The target was a MoaD/ThiS family protein from the TACK group.

Target sequence: MLVNIKFVGRTRELSGTGELQLHIPGAAKVTLRDVISALRERGVRVDAEEPGVLVLVNGRNASFIKGLDTEVDDKSEVVIAYFSGGG

Starting nanobody, numbered sequentially along the chain: QVQLQESGGGLVQAGGSLRLSCAASGQTSSIEVVGWFRQAPGKEREFVALIDSRVGSPYYADSVQGRFTISRDNAETTVYLQMNSLKPEDTAVYYCAAEAVDPDDGSYYPVYWGQGTQVTVSS

A model of the two together, with the target as the first chain:
């Protein structure tokens, strides 16, 4: 399964690019945990639970779905952004 | 440095429209990403929309997709959030935030936040 991931703003420093395609072998559905693990194998370290980190799955913040257990498929758009502070 | 000021909030009936503005001042040419967030009483601040100057397509929260439009003026100093078909659950304080880069070395400054503007949607 191919998952397309977009990196917004400073998060492009994590990946070195604005967009990555990940090949995740196996079933038609995976979790955000699987996506983050696959990113780590590519040397891209995303801490989805770090304050200020936004991981959007189809425009929804994954923390408001199931967090790392949020389902991802090959039709999903995953966007990673960073907006910390606001105090 | 960059300063952000939201405006355009107010009271509106359900089904109505409002247009929010996020006016940037200071070193505005360094702004790369602008986002809108909202926070209702007792809730966590949530993402609404963002625009990234290096990517042409804006990005929206699922809850506002098709109803809200983020845009930027030609001078790139003001970002708008057009809010249509408003619902009571859209009631919140709306904040804009900006991520800017140092033009000399490409490093990112800390995120800048506005003070917020209240939007109240009555049923």
């Amino acid at each position: 399964m191919l998952v397309n991931i977009k990196f917004v703003g400073r998060t492009r420093e994590l990946s070195g690019t604005g967009e990555l395609q990940l090949h995740i072998p196996g079933a038609a559905k995976v979790t955000l945990r699987d996506v983050i693990s696959a990113l780590r194998e590519r040397g891209v370290r995303v801490d989805a639970e770090e304050p200020g980190v936004l991981v959007l799955v189809n425009g929804r913040n994954a923390s408001f779905i199931k967090g790392l257990d949020t389902e991802v498929d090959d039709k999903s758009e995953v966007v990673i952004a960073y907006f910390s502070g606001g105090g | 440095q960059v300063q952000l000021q939201e405006s355009g909030g107010g009271l509106v009936q359900a089904g109505g429209s409002l247009r929010l503005s996020c006016a940037a001042s200071g070193q505005t040419s360094s702004i790369e990403v602008v986002g809108w967030f909202r926070q209702a009483p007792g809730k966590e601040r949530e993402f609404v929309a963002l625009i990234d100057s290096r990517v042409g397509s804006p990005y929206y929260a699922d809850s506002v997709q098709g109803r809200f439009t983020i845009s930027r003026d030609n001078a790139e100093t003001t970002v708008y959030l057009q809010m249509n078909s408003l619902k009571p659950e859209d009631t919140a304080v709306y904040y804009c935030a900006a991520e800017a880069v140092d033009p000399d070395d490409g490093s990112y400054y800390p995120v800048y936040w506005g003070q917020g503007t209240q939007v109240t949607v009555s049923s």

All structures and binding effects described here were predicted by computation, not measured at the bench.

Round 1 introduced D52F in CDR2 with Y108W and Y109R in CDR3. Binder D52 had touched target V8, G9 and R12, the last through a salt bridge. Y108 had lain against target G9, R10 and E13, and Y109 had hydrogen-bonded to R10 through its backbone. The calculation strongly disfavored the trio. No reliable pose emerged, perhaps because an acid was lost and a positive charge added near the target's arginines.

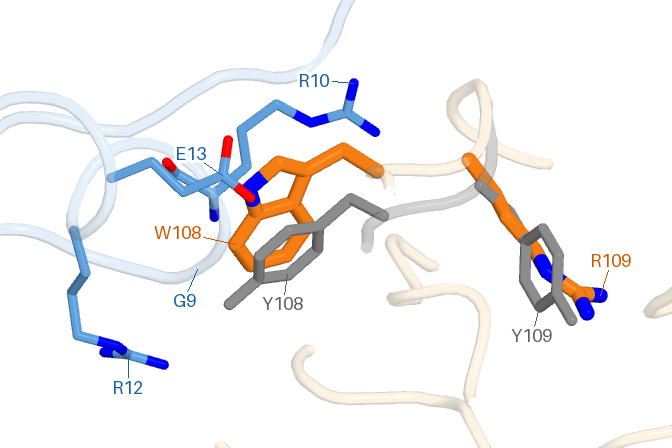
Y108W and Y109R, overlaid on the earlier pose near target G9, R10, R12 and E13, with old side chains gray, new ones orange and target residues blue. Dashes in these pictures mark polar contacts in a single prediction; a bond that most other predictions lack is treated as absent in the text.

Round 2 paired E99Y and V111Q in CDR3, where E99 had formed a salt bridge with target R10 and V111 had rested on target F83. The modelled interaction became much weaker. The placement was uncertain, but tyrosine could not have kept the charge pair.

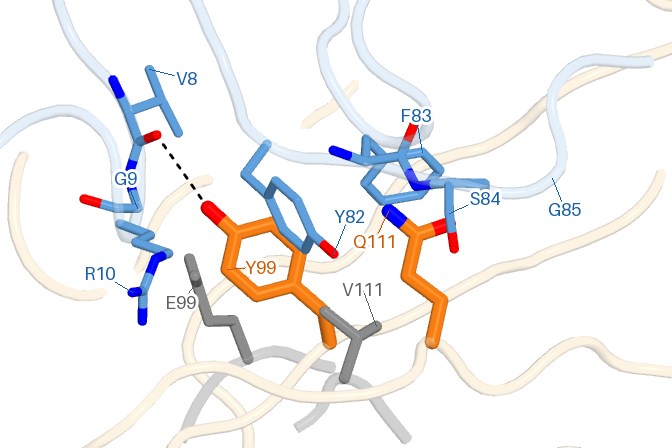
E99Y and V111Q near target R10, F83 and S84.

Round 3 altered CDR2 with L50M, D52R and Y59L. L50 had touched target V8, D52 had paired with target R12, and Y59 had covered target L56, G59, E77 and V79. This was heavily disfavored by the calculation, which found no dependable pose. An arginine facing target R12 may have turned attraction into repulsion.

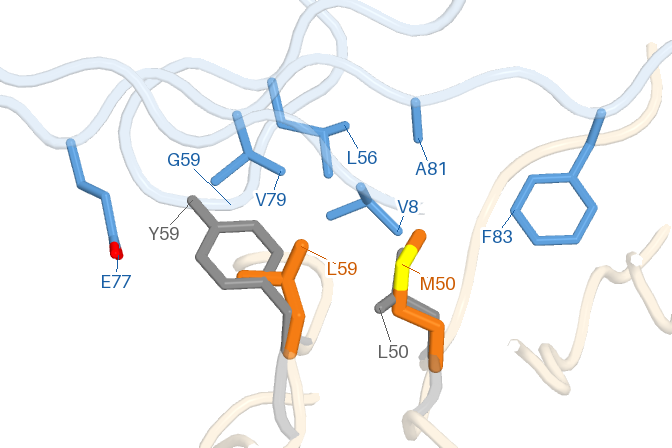
Y59L and L50M, overlaid on the earlier pose near target V8, L56 and V79.

In round 4, E99V, Y108T and V111D replaced CDR3 residues contacting target G9, R10, E13 and F83. The modelled interaction weakened sharply. Without a credible pose, the lost salt bridge and a charge beside the target's nonpolar F83 were only suspects.

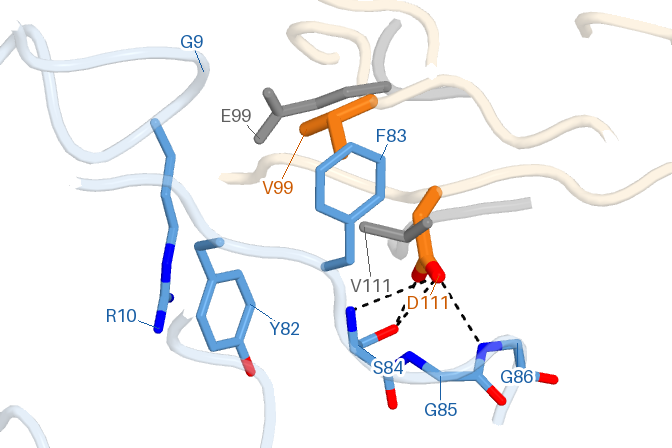
V111D and E99V near target R10, F83 and S84.

Round 5 combined R54I, Y108V and V111S. In CDR2, R54 had sat near the like charge of target R12; Y108 had covered target G9, R10 and E13, and V111 had touched F83. The calculation disfavored the set, leaving the starting design as the current lead. S111 gained hydrogen bonds to target S84 and I54 still touched R12, but V108 only grazed R10, and binder F37, L50 and D52 lost contacts. Those losses probably outweighed the new bonds.

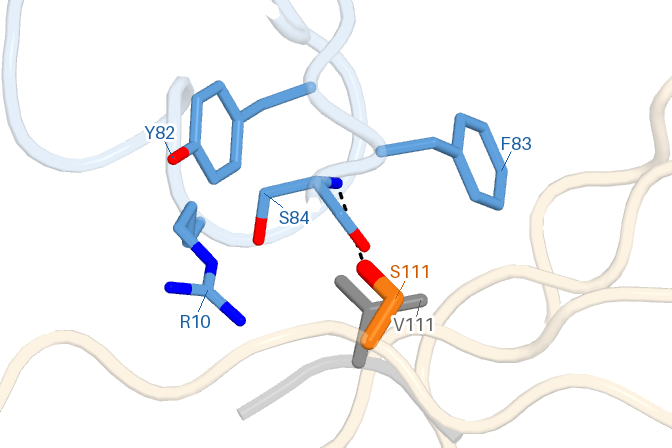
V111S near target F83 and S84.

Round 6 tried L50I, D52W and V111L, at positions that had met target V8, R12 and F83. The modelled interaction was far weaker. No pose was trustworthy, though tryptophan could not have replaced the aspartate's salt bridge.

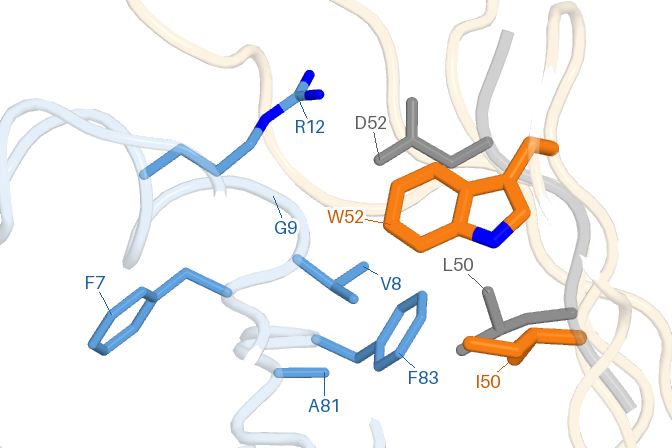
D52W and L50I near target V8, G9 and R12.

Round 7 made E99D, P110H and V111S in CDR3. E99 had paired with target R10, P110 had only brushed it, and V111 had leaned on target F83. The calculation favored this variant, and it became the current lead. The shorter D99 kept the salt bridge and touched F83, S111 hydrogen-bonded to target S84, and H110 remained peripheral. Binder Y109 took over from Y108 against target R10 and E13. Added polar contacts with the charge pair intact may explain the gain, though no mutation was isolated.

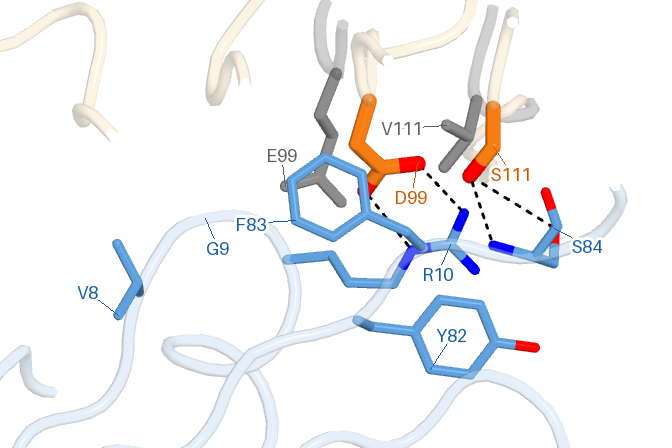
E99D and V111S near target R10, F83 and S84.

Round 8 added R54I and V55T in CDR2. R54 had pressed against target R12, while V55 had made no lasting contact. The modelled interaction got stronger, and both mutations joined the current lead. I54 hardly reached R12 and T55 stayed clear of the target. Relief of charge repulsion was a plausible reason, despite lost contacts from binder D52 to target G9 and from D99 to F83.

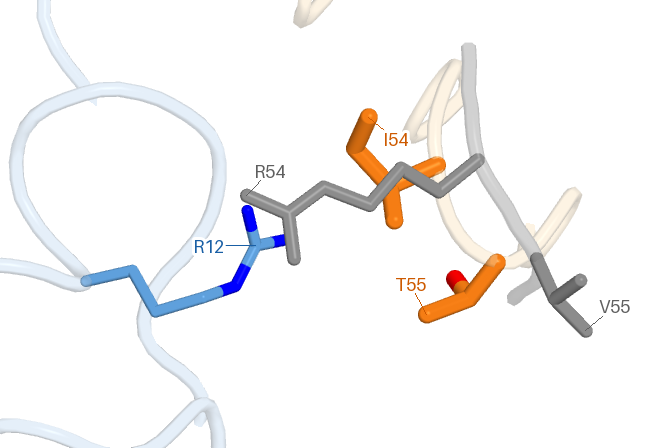
R54I and V55T near target R12.

Round 9 tested V33A, D99N and Y109R. In CDR1, V33 had touched target V8, G9 and F83; D99 had paired with target R10, and Y109 had contacted R10 and E13. The calculation strongly disfavored the combination. A33 scarcely reached the target, N99 traded the salt bridge for a hydrogen bond to target Y82's backbone, and R109 paired with E13 but sat near the positive R10. Both packing and charge balance probably suffered.

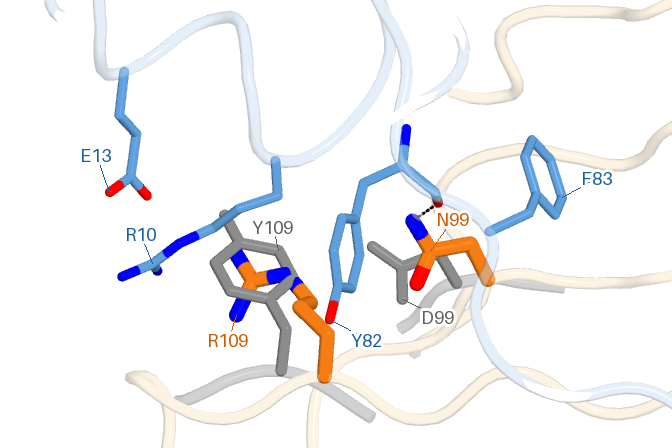
Y109R and D99N near target R10, E13, Y82 and F83.

Round 10 brought G35M, Y59F and S111Q. G35 had skimmed target F83, Y59 had covered target K6, V8 and V79, and S111 had hydrogen-bonded to target S84. The modelled interaction was much weaker. No convincing pose appeared, possibly because two larger side chains crowded the area around F83.

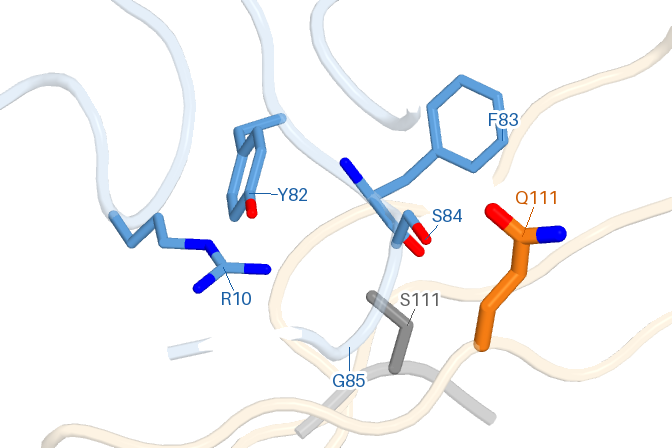
S111Q near target F83 and S84.

Round 11 paired V33A with D99E, changing the valine against target V8, G9 and F83 and the acid facing target R10. The modelled interaction got weaker. E99 retained the salt bridge, while A33 kept only F83, so reduced nonpolar packing seemed the likelier cost.

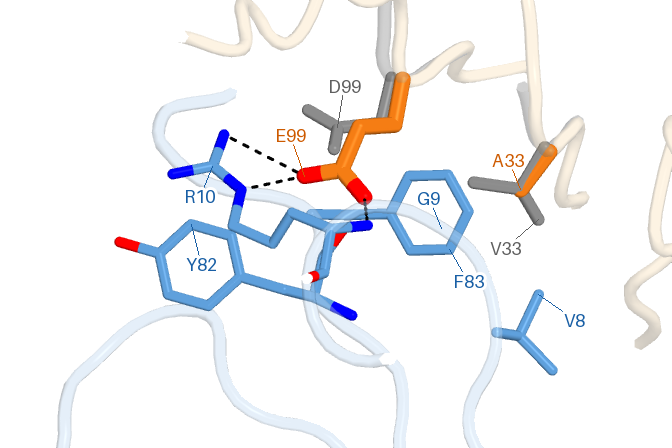
D99E and V33A near target V8, R10 and F83.

In round 12, E32T and V34P changed CDR1 residues at the fringes of target G9, R10 and F83, while S111A removed the hydroxyl beside target S84. The calculation disfavored this by a wide margin. The pose was unreliable; lost hydrogen bonding or a backbone distorted by proline could have contributed.

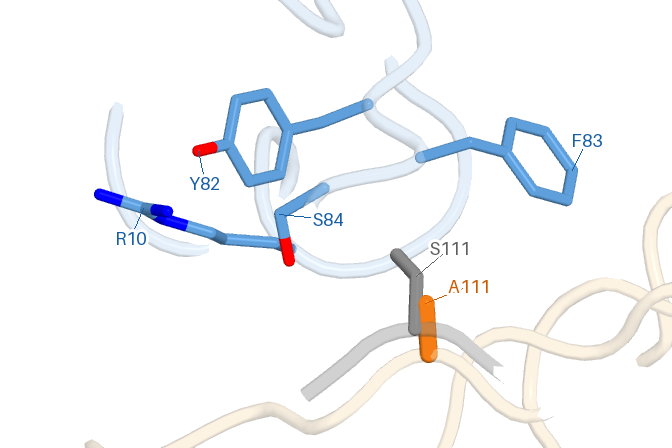
S111A near target F83 and S84.

Round 13 combined Y59W, G106N and S111A. Y59 had lain across target K6, V8 and V79, G106 had brushed target E13, and S111 had bonded to target S84. The modelled interaction weakened greatly. W59 hydrogen-bonded to target E77 and N106 stayed marginal, but A111 almost lost touch with S84. Those missing bonds, along with one from binder D62 to target G59, probably mattered more than the gains.

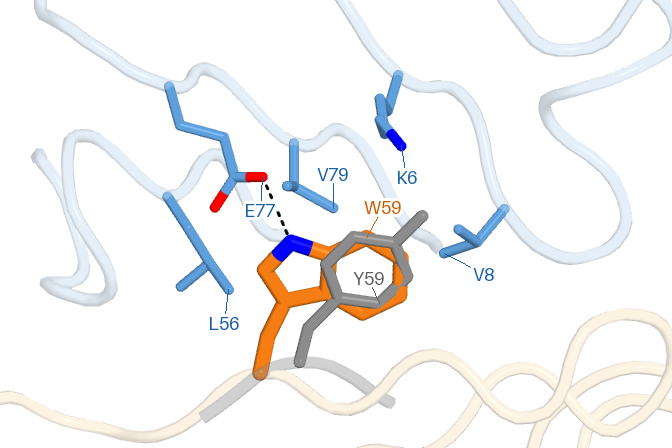
Y59W near target V8, L56, E77 and V79.

Round 14 tried I54E, H110P and S111I. I54 and H110 had made only glancing contact with target R12 and R10, respectively, whereas S111 had engaged target F83 and S84. The set was heavily disfavored by the calculation. E54 found no stable partner, P110 remained peripheral, and I111 rested on target Y82 and F83. Nonpolar bulk apparently did not make up for the bonds to S84.

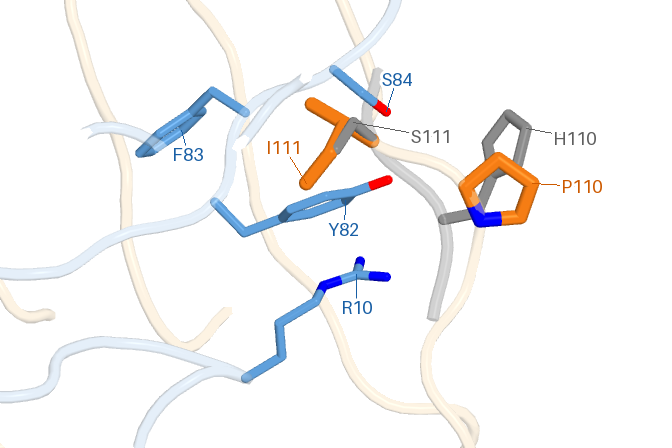
S111I and H110P near target R10, Y82, F83 and S84.

Round 15 introduced Y59E and Y109K, replacing one tyrosine against target K6, V8 and V79 and another against target R10 and E13. The modelled interaction was essentially unchanged, and the current lead stayed. E59 formed a salt bridge with target K6 and K109 with E13. These may have been offset by lost aromatic packing and by E59's closeness to the acidic target E77.

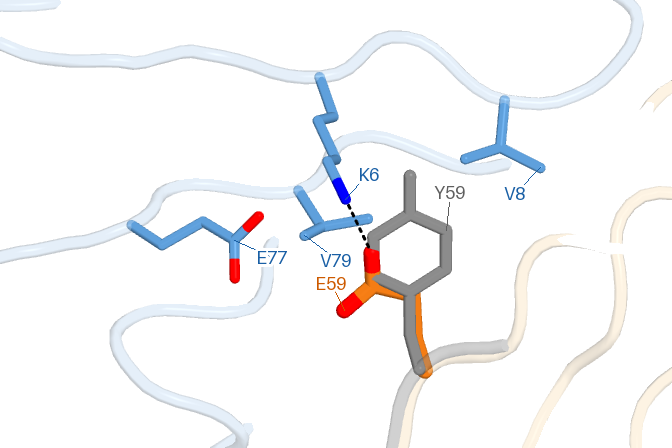
Y59E near target K6, E77 and V79.

Round 16 made E32S, L50Y and Y109P. E32 had only skirted target G9 and R10, L50 had touched target V8, and Y109 had met R10 and E13. The calculation strongly disfavored the result. No pose could be trusted; tyrosine may have been too large beside V8, or proline may have bent CDR3.

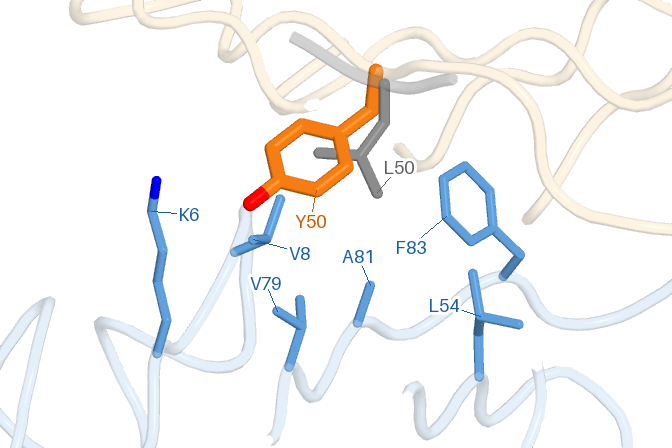
L50Y near target V8, L54 and F83.

Round 17 combined L50N, D52T and A97M. L50 and D52 had shared target V8, D52 had paired with target R12, and A97 had sat against target F83. The modelled interaction became far weaker. The placement was again uncertain, with a lost salt bridge, added polarity at V8 and crowding at F83 all possible causes.

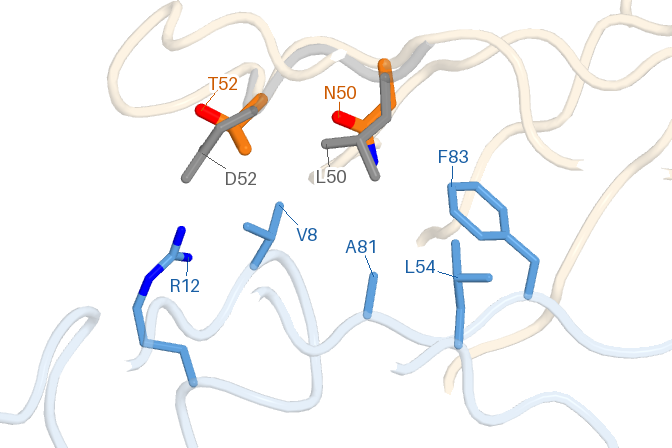
L50N and D52T, overlaid on the earlier pose near target V8 and R12.

Round 18 tested V33A, D99E and S111V. V33 had touched target V8, G9 and F83, D99 had paired with R10, and S111 had bonded to S84. The calculation strongly disfavored the variant. A33 made little contact, E99 had no salt bridge, and V111 lay on target Y82 and F83 without bonding to S84. Only S111V separated this from the milder loss in round 11, suggesting that serine mattered here.

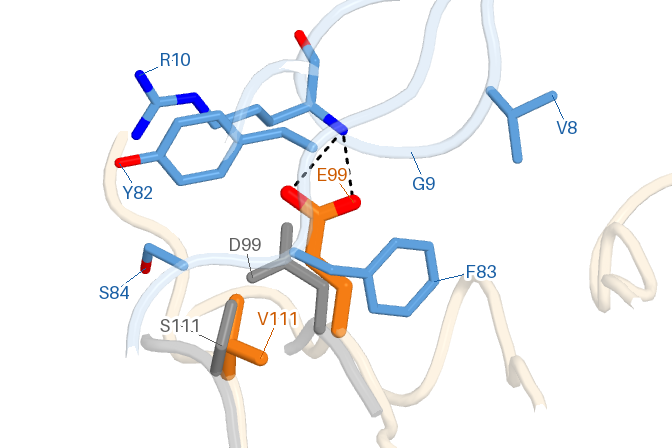
S111V and D99E near target R10, F83 and S84.

The best design was the lead from round 8, carrying R54I, V55T, E99D, P110H and V111S. Its modelled interaction was much stronger than the starting design's, with moderate confidence in the predicted interface.

Final sequence: QVQLQESGGGLVQAGGSLRLSCAASGQTSSIEVVGWFRQAPGKEREFVALIDSITGSPYYADSVQGRFTISRDNAETTVYLQMNSLKPEDTAVYYCAADAVDPDDGSYYHSYWGQGTQVTVSS

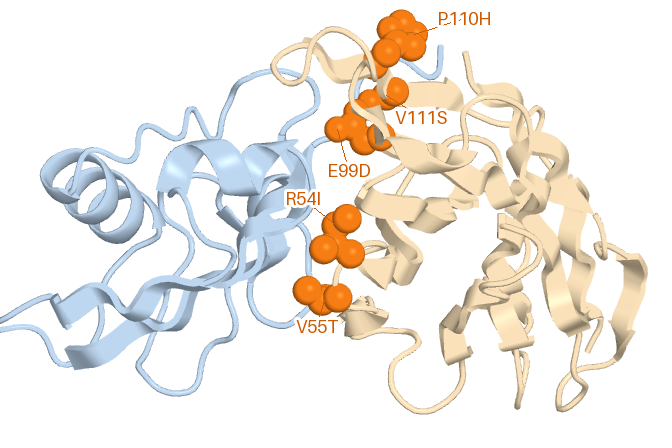
The final complex, with the target pale blue, the binder pale orange and side chains that differ from the start as orange spheres.

The predictions favored a binder that covered target V8, L54, L56 and F83 with nonpolar side chains, supplied by V33, F37, F47, L50 and A97. They also favored acids at binder 52 and 99 facing target R12 and R10, a small hydroxyl-bearing serine at 111 for target S84, and an uncharged residue at 54. Framework R45, D62 and W113 added hydrogen bonds to the target's backbone. Tyrosines suited binder 59 and 109, although glutamate and lysine together did about as well.

The changes to avoid, according to the calculation, were removing either acid, replacing L50, shrinking V33, substituting S111 and adding bulk against target F83. Because mutations always came in groups, most of these preferences remained inferences from recurring patterns.